A binding site built from helices poses a mixed chemical problem: a partner has to cover exposed leucine, isoleucine and aromatic side chains while accommodating the polar and largely acidic groups among them. The target here is a bacterial protein annotated as cingulin, possibly a single domain of it, and its partner is a 71-residue minibinder.

Target sequence: MDKKELQKLEDEHNRKLRDLERLKMDLDDDFHKFSRETDNLLEALSYACRDSSFAEIQPYIFEIENNLDNYHQLYKSRIENVLEARHQENKNFHRKLEEKNV

Starting binder: MSLREALLRFASRFGDSPEFREEVEELARLAERRGISIARAALRLQRAVAEGRTEEEVRELVRELIEEFSR

Structure prediction before any mutation:
Amino acid sequence: MDKKELQKLEDEHNRKLRDLERLKMDLDDDFHKFSRETDNLLEALSYACRDSSFAEIQPYIFEIENNLDNYHQLYKSRIENVLEARHQENKNFHRKLEEKNV
Amino acid sequence: MSLREALLRFASRFGDSPEFREEVEELARLAERRGISIARAALRLQRAVAEGRTEEEVRELVRELIEEFSR
């Protein structure tokens, strides 16, 4: 393998890793923003409804909290997929290096 | 943070046009006069973000809620 071909493989590999890291950071930021906004919404709702029968609004509070829990599980799954994609990219890169050393 | 501000933060994920912001503010004013209506509006908007609804779907949702709360 000549030096130009090796440099191209390394550059492509590093670009893919950087893209995966950016995706991971974006997923993390999105979840924490949604979590913070949900907590703020629940606090504002509790205050706005402080003079109402709490039993009447409780089903809506439960569902908001359930939606946050479901979003958290989706976030975890998406992070796991990114980490698996990173693992596969590292394996593929090492395989390409071995093939070219023949 | 006020309920109006909390609702606007969720709504801003779908766009920040002056017309949409005015609609969300109207929804918030109508909902504040009706406690259970406030909770329902909060759920619907928060769920729309969680479900990845489109801007058009959320604008329609907000208009439907405004009509319902205006009766």

All structures and binding effects described here are computed predictions, and none comes from an experiment. The starting binder meets the target mainly through its first and third helices. It serves as the initial running best, and each design is made from, and compared with, the running best of the moment.

## Design 1: R9K

The binder's R9, in helix 1, only grazes target E37. Replacing it with lysine is predicted to be tolerated, without gain, and the mutation is not kept. K9 is just as marginal to E37, which probably explains why the choice of cation matters little.

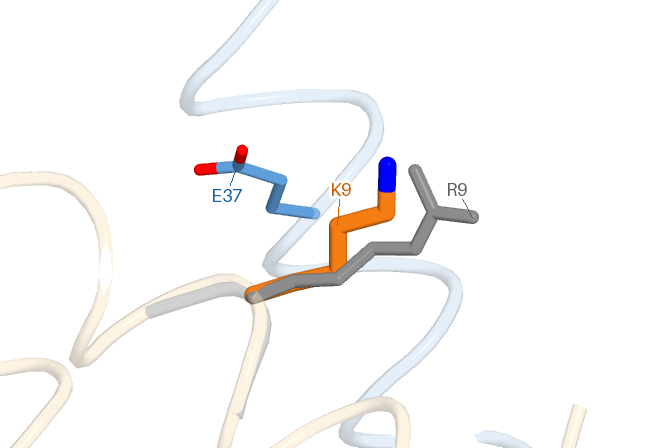
R9K is shown near target E37, with the old side chain in gray, the new one in orange and the target in blue. Only one of the repeated predictions is pictured each time, with dashes for its possible hydrogen bonds; the discussion ignores those that don't recur across predictions.

## Design 2: Q46D

In binder helix 3, Q46 rests against target F34, L41 and I64, and hydrogen bonds to T38, N67 and the backbone of I64. Aspartate here is expected to hurt, so glutamine stays. D46 retains only the packing against I64 and the bond to N67. It is likely too short to span the site, and its charge may be costly among nonpolar neighbors.

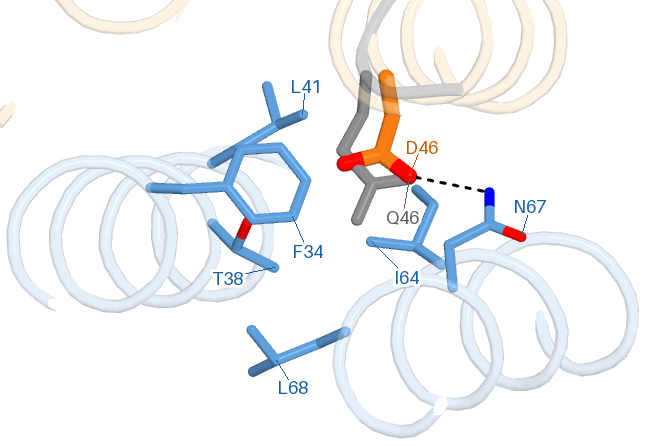
Q46D is shown among target F34, T38, L41, I64, N67 and L68.

## Design 3: S2N

S2, in the binder's opening loop, makes only glancing contact with target A44. Asparagine is expected to make no real difference and is not adopted. N2 engages A44 just as faintly, suggesting that neither side chain contributes much.

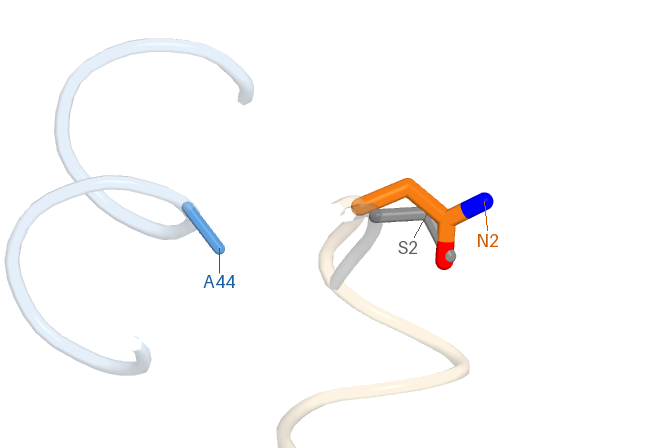
S2N is shown beside target A44.

## Design 4: F10Q

The ring of F10, in binder helix 1, lies across target F34, E37, T38 and L41. The change to glutamine is predicted to be tolerated, though F10 stays in the running best.

Q10 merely brushes F34 and E37, and the interface rearranges. Binder R9, V49 and A50 gain packing against target E37, Y71 and N67, respectively, while binder A6, I38 and A39 lose it against target L41, L45 and I57. The gains may offset the losses.

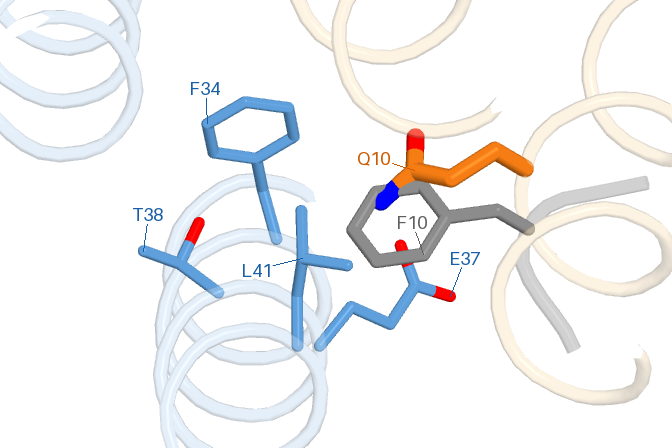
F10Q is shown with target F34, E37, T38 and L41.

## Design 5: I36P

Near the start of binder helix 3, I36 leans on target E56 and Y60. Proline is predicted to be advantageous, and this design becomes the running best. P36 keeps the E56 contact and gives up Y60, so added packing cannot be the reason. Proline often suits the first turn of a helix, and its restricted backbone may steady this one.

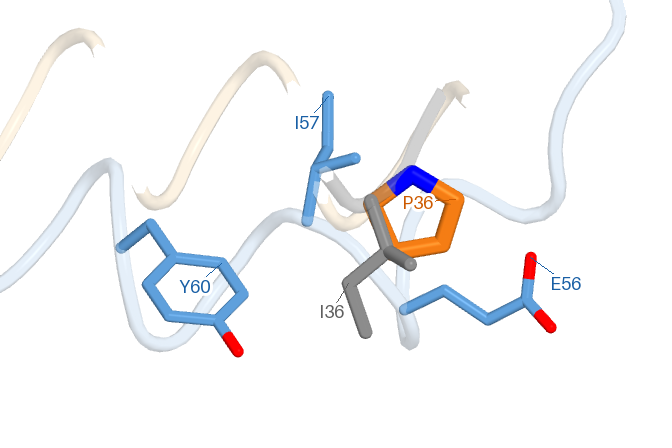
I36P is shown with target E56, I57 and Y60.

## Design 6: G35P

The binder's neighboring G35 sits at the edge of contact with target C49, S52 and I57. A proline here is expected to help, and it joins P36 in the running best. Its ring settles against C49 and the loop residue S52. The likely benefit is nonpolar surface that glycine lacks, perhaps together with a less flexible start to the helix.

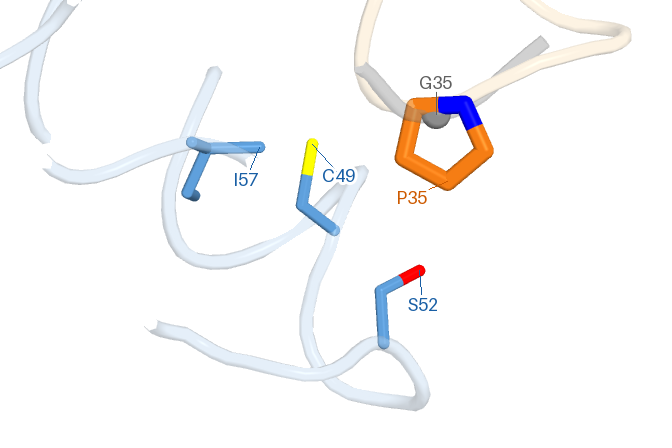
G35P is shown with target C49, S52 and I57.

## Design 7: M1S

M1, at the binder's amino terminus, touches target N40. Predicted binding is essentially unchanged with serine, and methionine remains. S1 finds no stable partner on the target, which suggests that the original contact, made from a probably mobile chain end, is worth little.

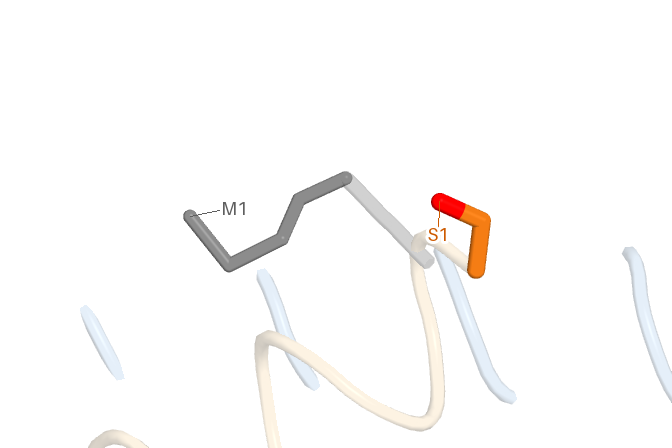
M1S is shown with the old binder overlaid on the new pose and no target residue near enough to draw.

## Design 8: P36R/Q46Y

Binder P36 touches target E56, while binder Q46 packs against target F34, L41 and I64 and hydrogen bonds to T38, N67 and the I64 backbone. Together, arginine and tyrosine are predicted to be severely damaging, and neither is kept.

R36 lies against target Y60 instead. Y46 keeps the nonpolar contacts and bonds to the side chain and backbone of T38, but no longer to N67 or I64. Binder F10 also loses its packing against target E37 and T38. The bulky ring may disrupt the polar network, although losing the proline could contribute too.

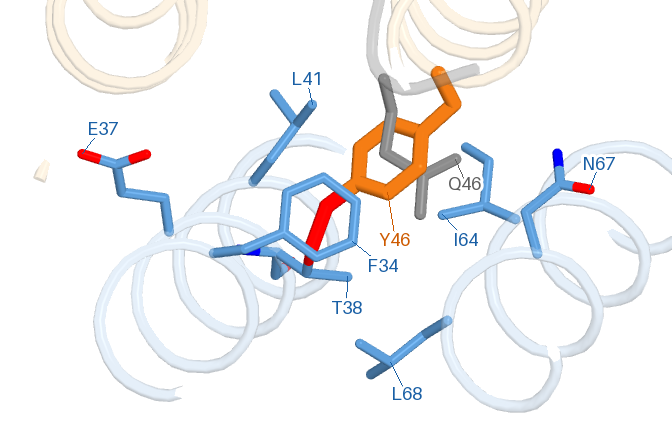
Q46Y is shown among target F34, E37, T38, L41, I64, N67 and L68.

## Design 9: L43F

L43, midway along binder helix 3, sits against target E63 and I64. Phenylalanine is expected to hurt badly, and leucine is retained. The variant cannot be placed reliably on the target, so its contacts are unknown. One plausible reading is that a broad, rigid ring does not fit the space that leucine fills.

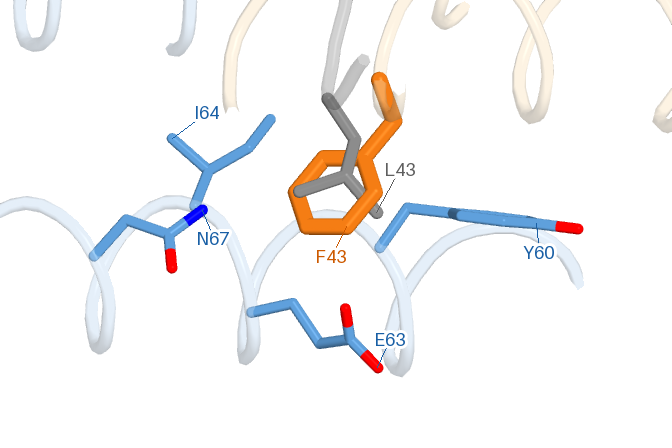
L43F is overlaid on the earlier design's pose, beside target Y60, E63, I64 and N67.

## Design 10: R13K

From binder helix 1, R13 forms salt bridges with target D30 and E37, close to the like charge of K33. Lysine comes out as neutral for predicted binding and is not carried forward. K13 keeps the D30 bridge and packs against K33, while binder R9 takes over the pairing with E37. That handover may be why little changes.

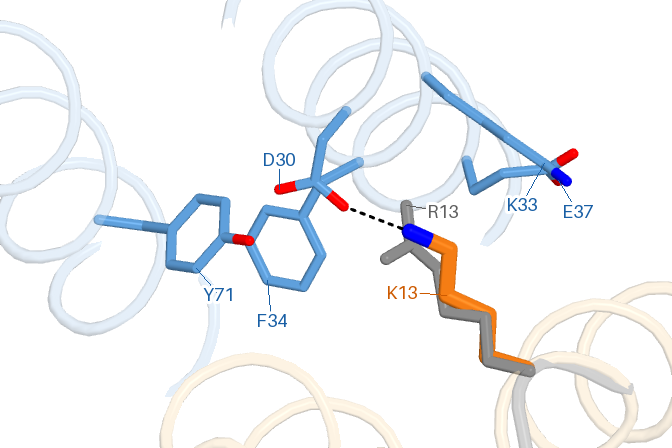
R13K is shown with target D30, K33, F34, E37 and Y71.

## Design 11: Q46I

Isoleucine replaces the binder glutamine that hydrogen bonds to target T38, N67 and the I64 backbone and lies against F34, L41 and I64. The predicted damage is large, so Q46 stays. I46 touches F34, L41, I64 and N67 but makes none of those hydrogen bonds, and binder P35 and R47 lose their packing against target S52 and N67, respectively. Nonpolar contact apparently cannot stand in for the amide, perhaps because it leaves the target's polar groups covered but unpaired.

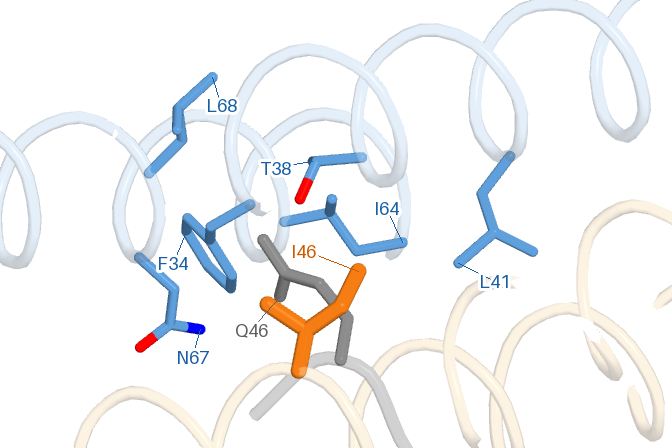
Q46I is shown among target F34, T38, L41, I64, N67 and L68.

## Design 12: F10K

Lysine takes the place of the binder ring that covers target F34, E37, T38 and L41. This mutation is expected to hurt greatly and is discarded. No dependable bound arrangement emerges to explain it. Since glutamine is tolerated in the starting binder, the trouble may be a charge next to F34 and L41 more than the missing ring.

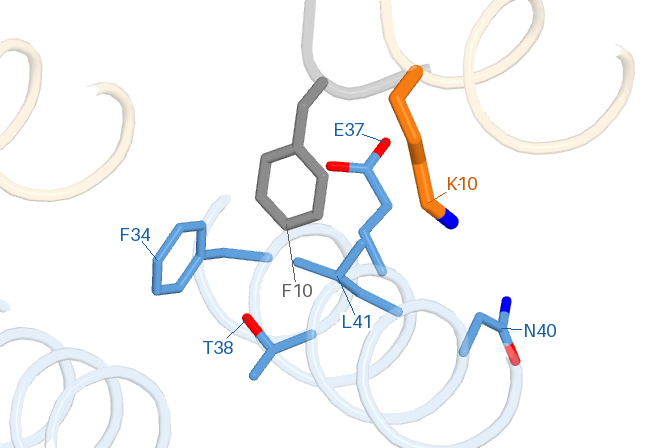
F10K is overlaid on the earlier design's pose, near target F34, E37, T38, N40 and L41.

## Design 13: A39M/Q46N

The binder's small A39 nestles against target I57 and Y60, and its Q46 links target T38, N67 and the I64 backbone amid nonpolar packing. Methionine and asparagine together are predicted to be highly damaging, leaving the running best unchanged.

M39 reaches target L45, C49, I57, Y60 and I61, yet binder P35, P36 and R40 lose contact with target S52, E56 and Y60, respectively. N46 still bonds to T38 and N67 but lacks the packing and the backbone bond. Methionine may wedge the helix away, or asparagine may be too short; the paired change cannot separate these effects.

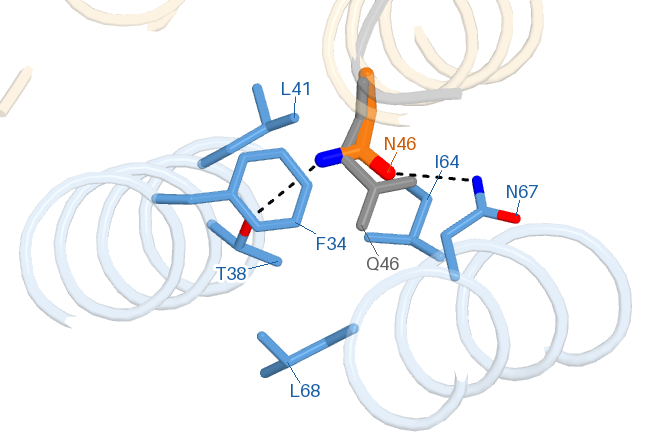
Q46N is shown among target F34, T38, L41, I64, N67 and L68.

## Design 14: S2N

This mutation returns in a binder that now carries both prolines, where S2 still only skims target A44. It is expected neither to help nor to hurt, and serine stays. N2 hardly reaches A44 either, consistent with a position outside the working interface.

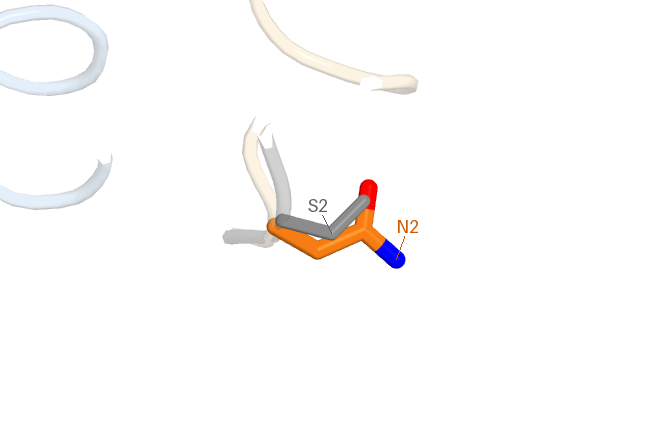
S2N is shown with no target residue close enough to draw.

## Design 15: I38F

I38, in binder helix 3, contacts target L45 and C49. Phenylalanine is expected to help and enters the running best. F38 packs against L45 alone. Elsewhere, binder R13 gains packing against target E37, while binder F10, P35 and Q46 lose it against target T38, S52 and L41, respectively. These contacts do not explain the gain, though they suggest a small shift in how the binder sits.

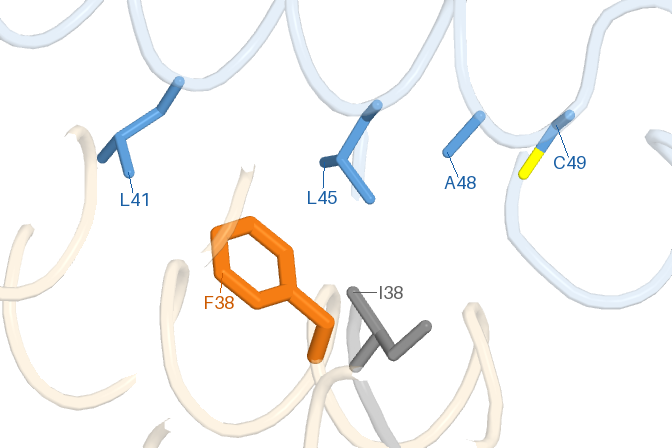
I38F is shown with target L41, L45, A48 and C49.

## Design 16: F38A/A42G

Binder F38 rests on target L45, and binder A42, a turn further along, on target L41. Shrinking both is predicted to be advantageous, and both mutations are kept.

A38 and G42 scarcely reach those leucines. Binder P35 regains target S52 and binder A50 meets target F34, while binder L3 leaves target A44, L45 and A48. Less bulk may let helix 3 settle differently, but neither mutation can be credited alone. Because enlarging position 38 is also favored while A42 is present, no simple size rule follows.

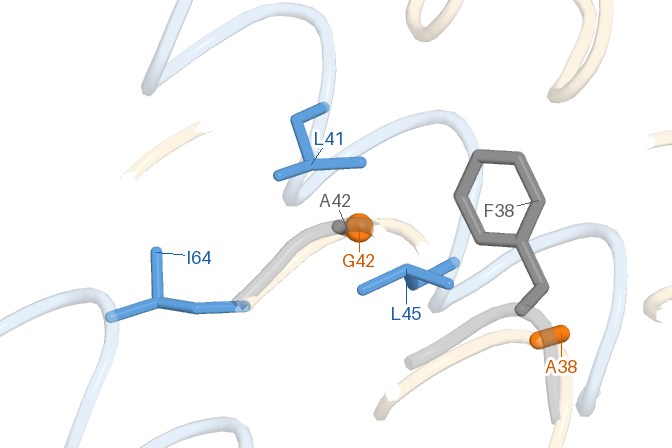
F38A/A42G is shown with target L41, L45 and I64.

## The best design and what the target favors

Design 16 is the best overall. It carries G35P/I36P/I38A/A42G, has a confidently modelled interface, and is predicted to be a large improvement on the starting binder.

Final sequence: MSLREALLRFASRFGDSPEFREEVEELARLAERRPPSAARAGLRLQRAVAEGRTEEEVRELVRELIEEFSR

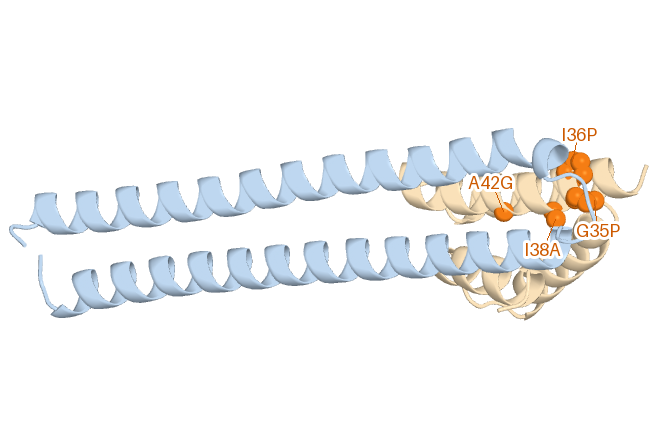
The final complex is shown with the target in pale blue, the binder in pale orange and the side chains that differ from the start as orange spheres.

The predictions favor an interface carried by binder helix 3, with glutamine at position 46. Its length and neutral amide appear to let it pack against target F34 and I64 while bonding to T38, N67 and the I64 backbone. Aspartate and isoleucine are disfavored there, as are the double mutants containing tyrosine or asparagine. Prolines are favored at binder positions 35 and 36, facing target C49, S52 and E56, and leucine is preferred to phenylalanine at binder position 43. Alanine is the safer choice at 39, and alanine at 38 with glycine at 42 is supported as a pair.

On binder helix 1, the predictions accept phenylalanine or glutamine at position 10, and arginine or lysine at 13 opposite target D30. The changes tried at binder positions 1, 2 and 9 matter little. The main things to avoid, according to the predictions, are lysine at 10, extra bulk at 43 and possibly 39, and giving up the glutamine at 46.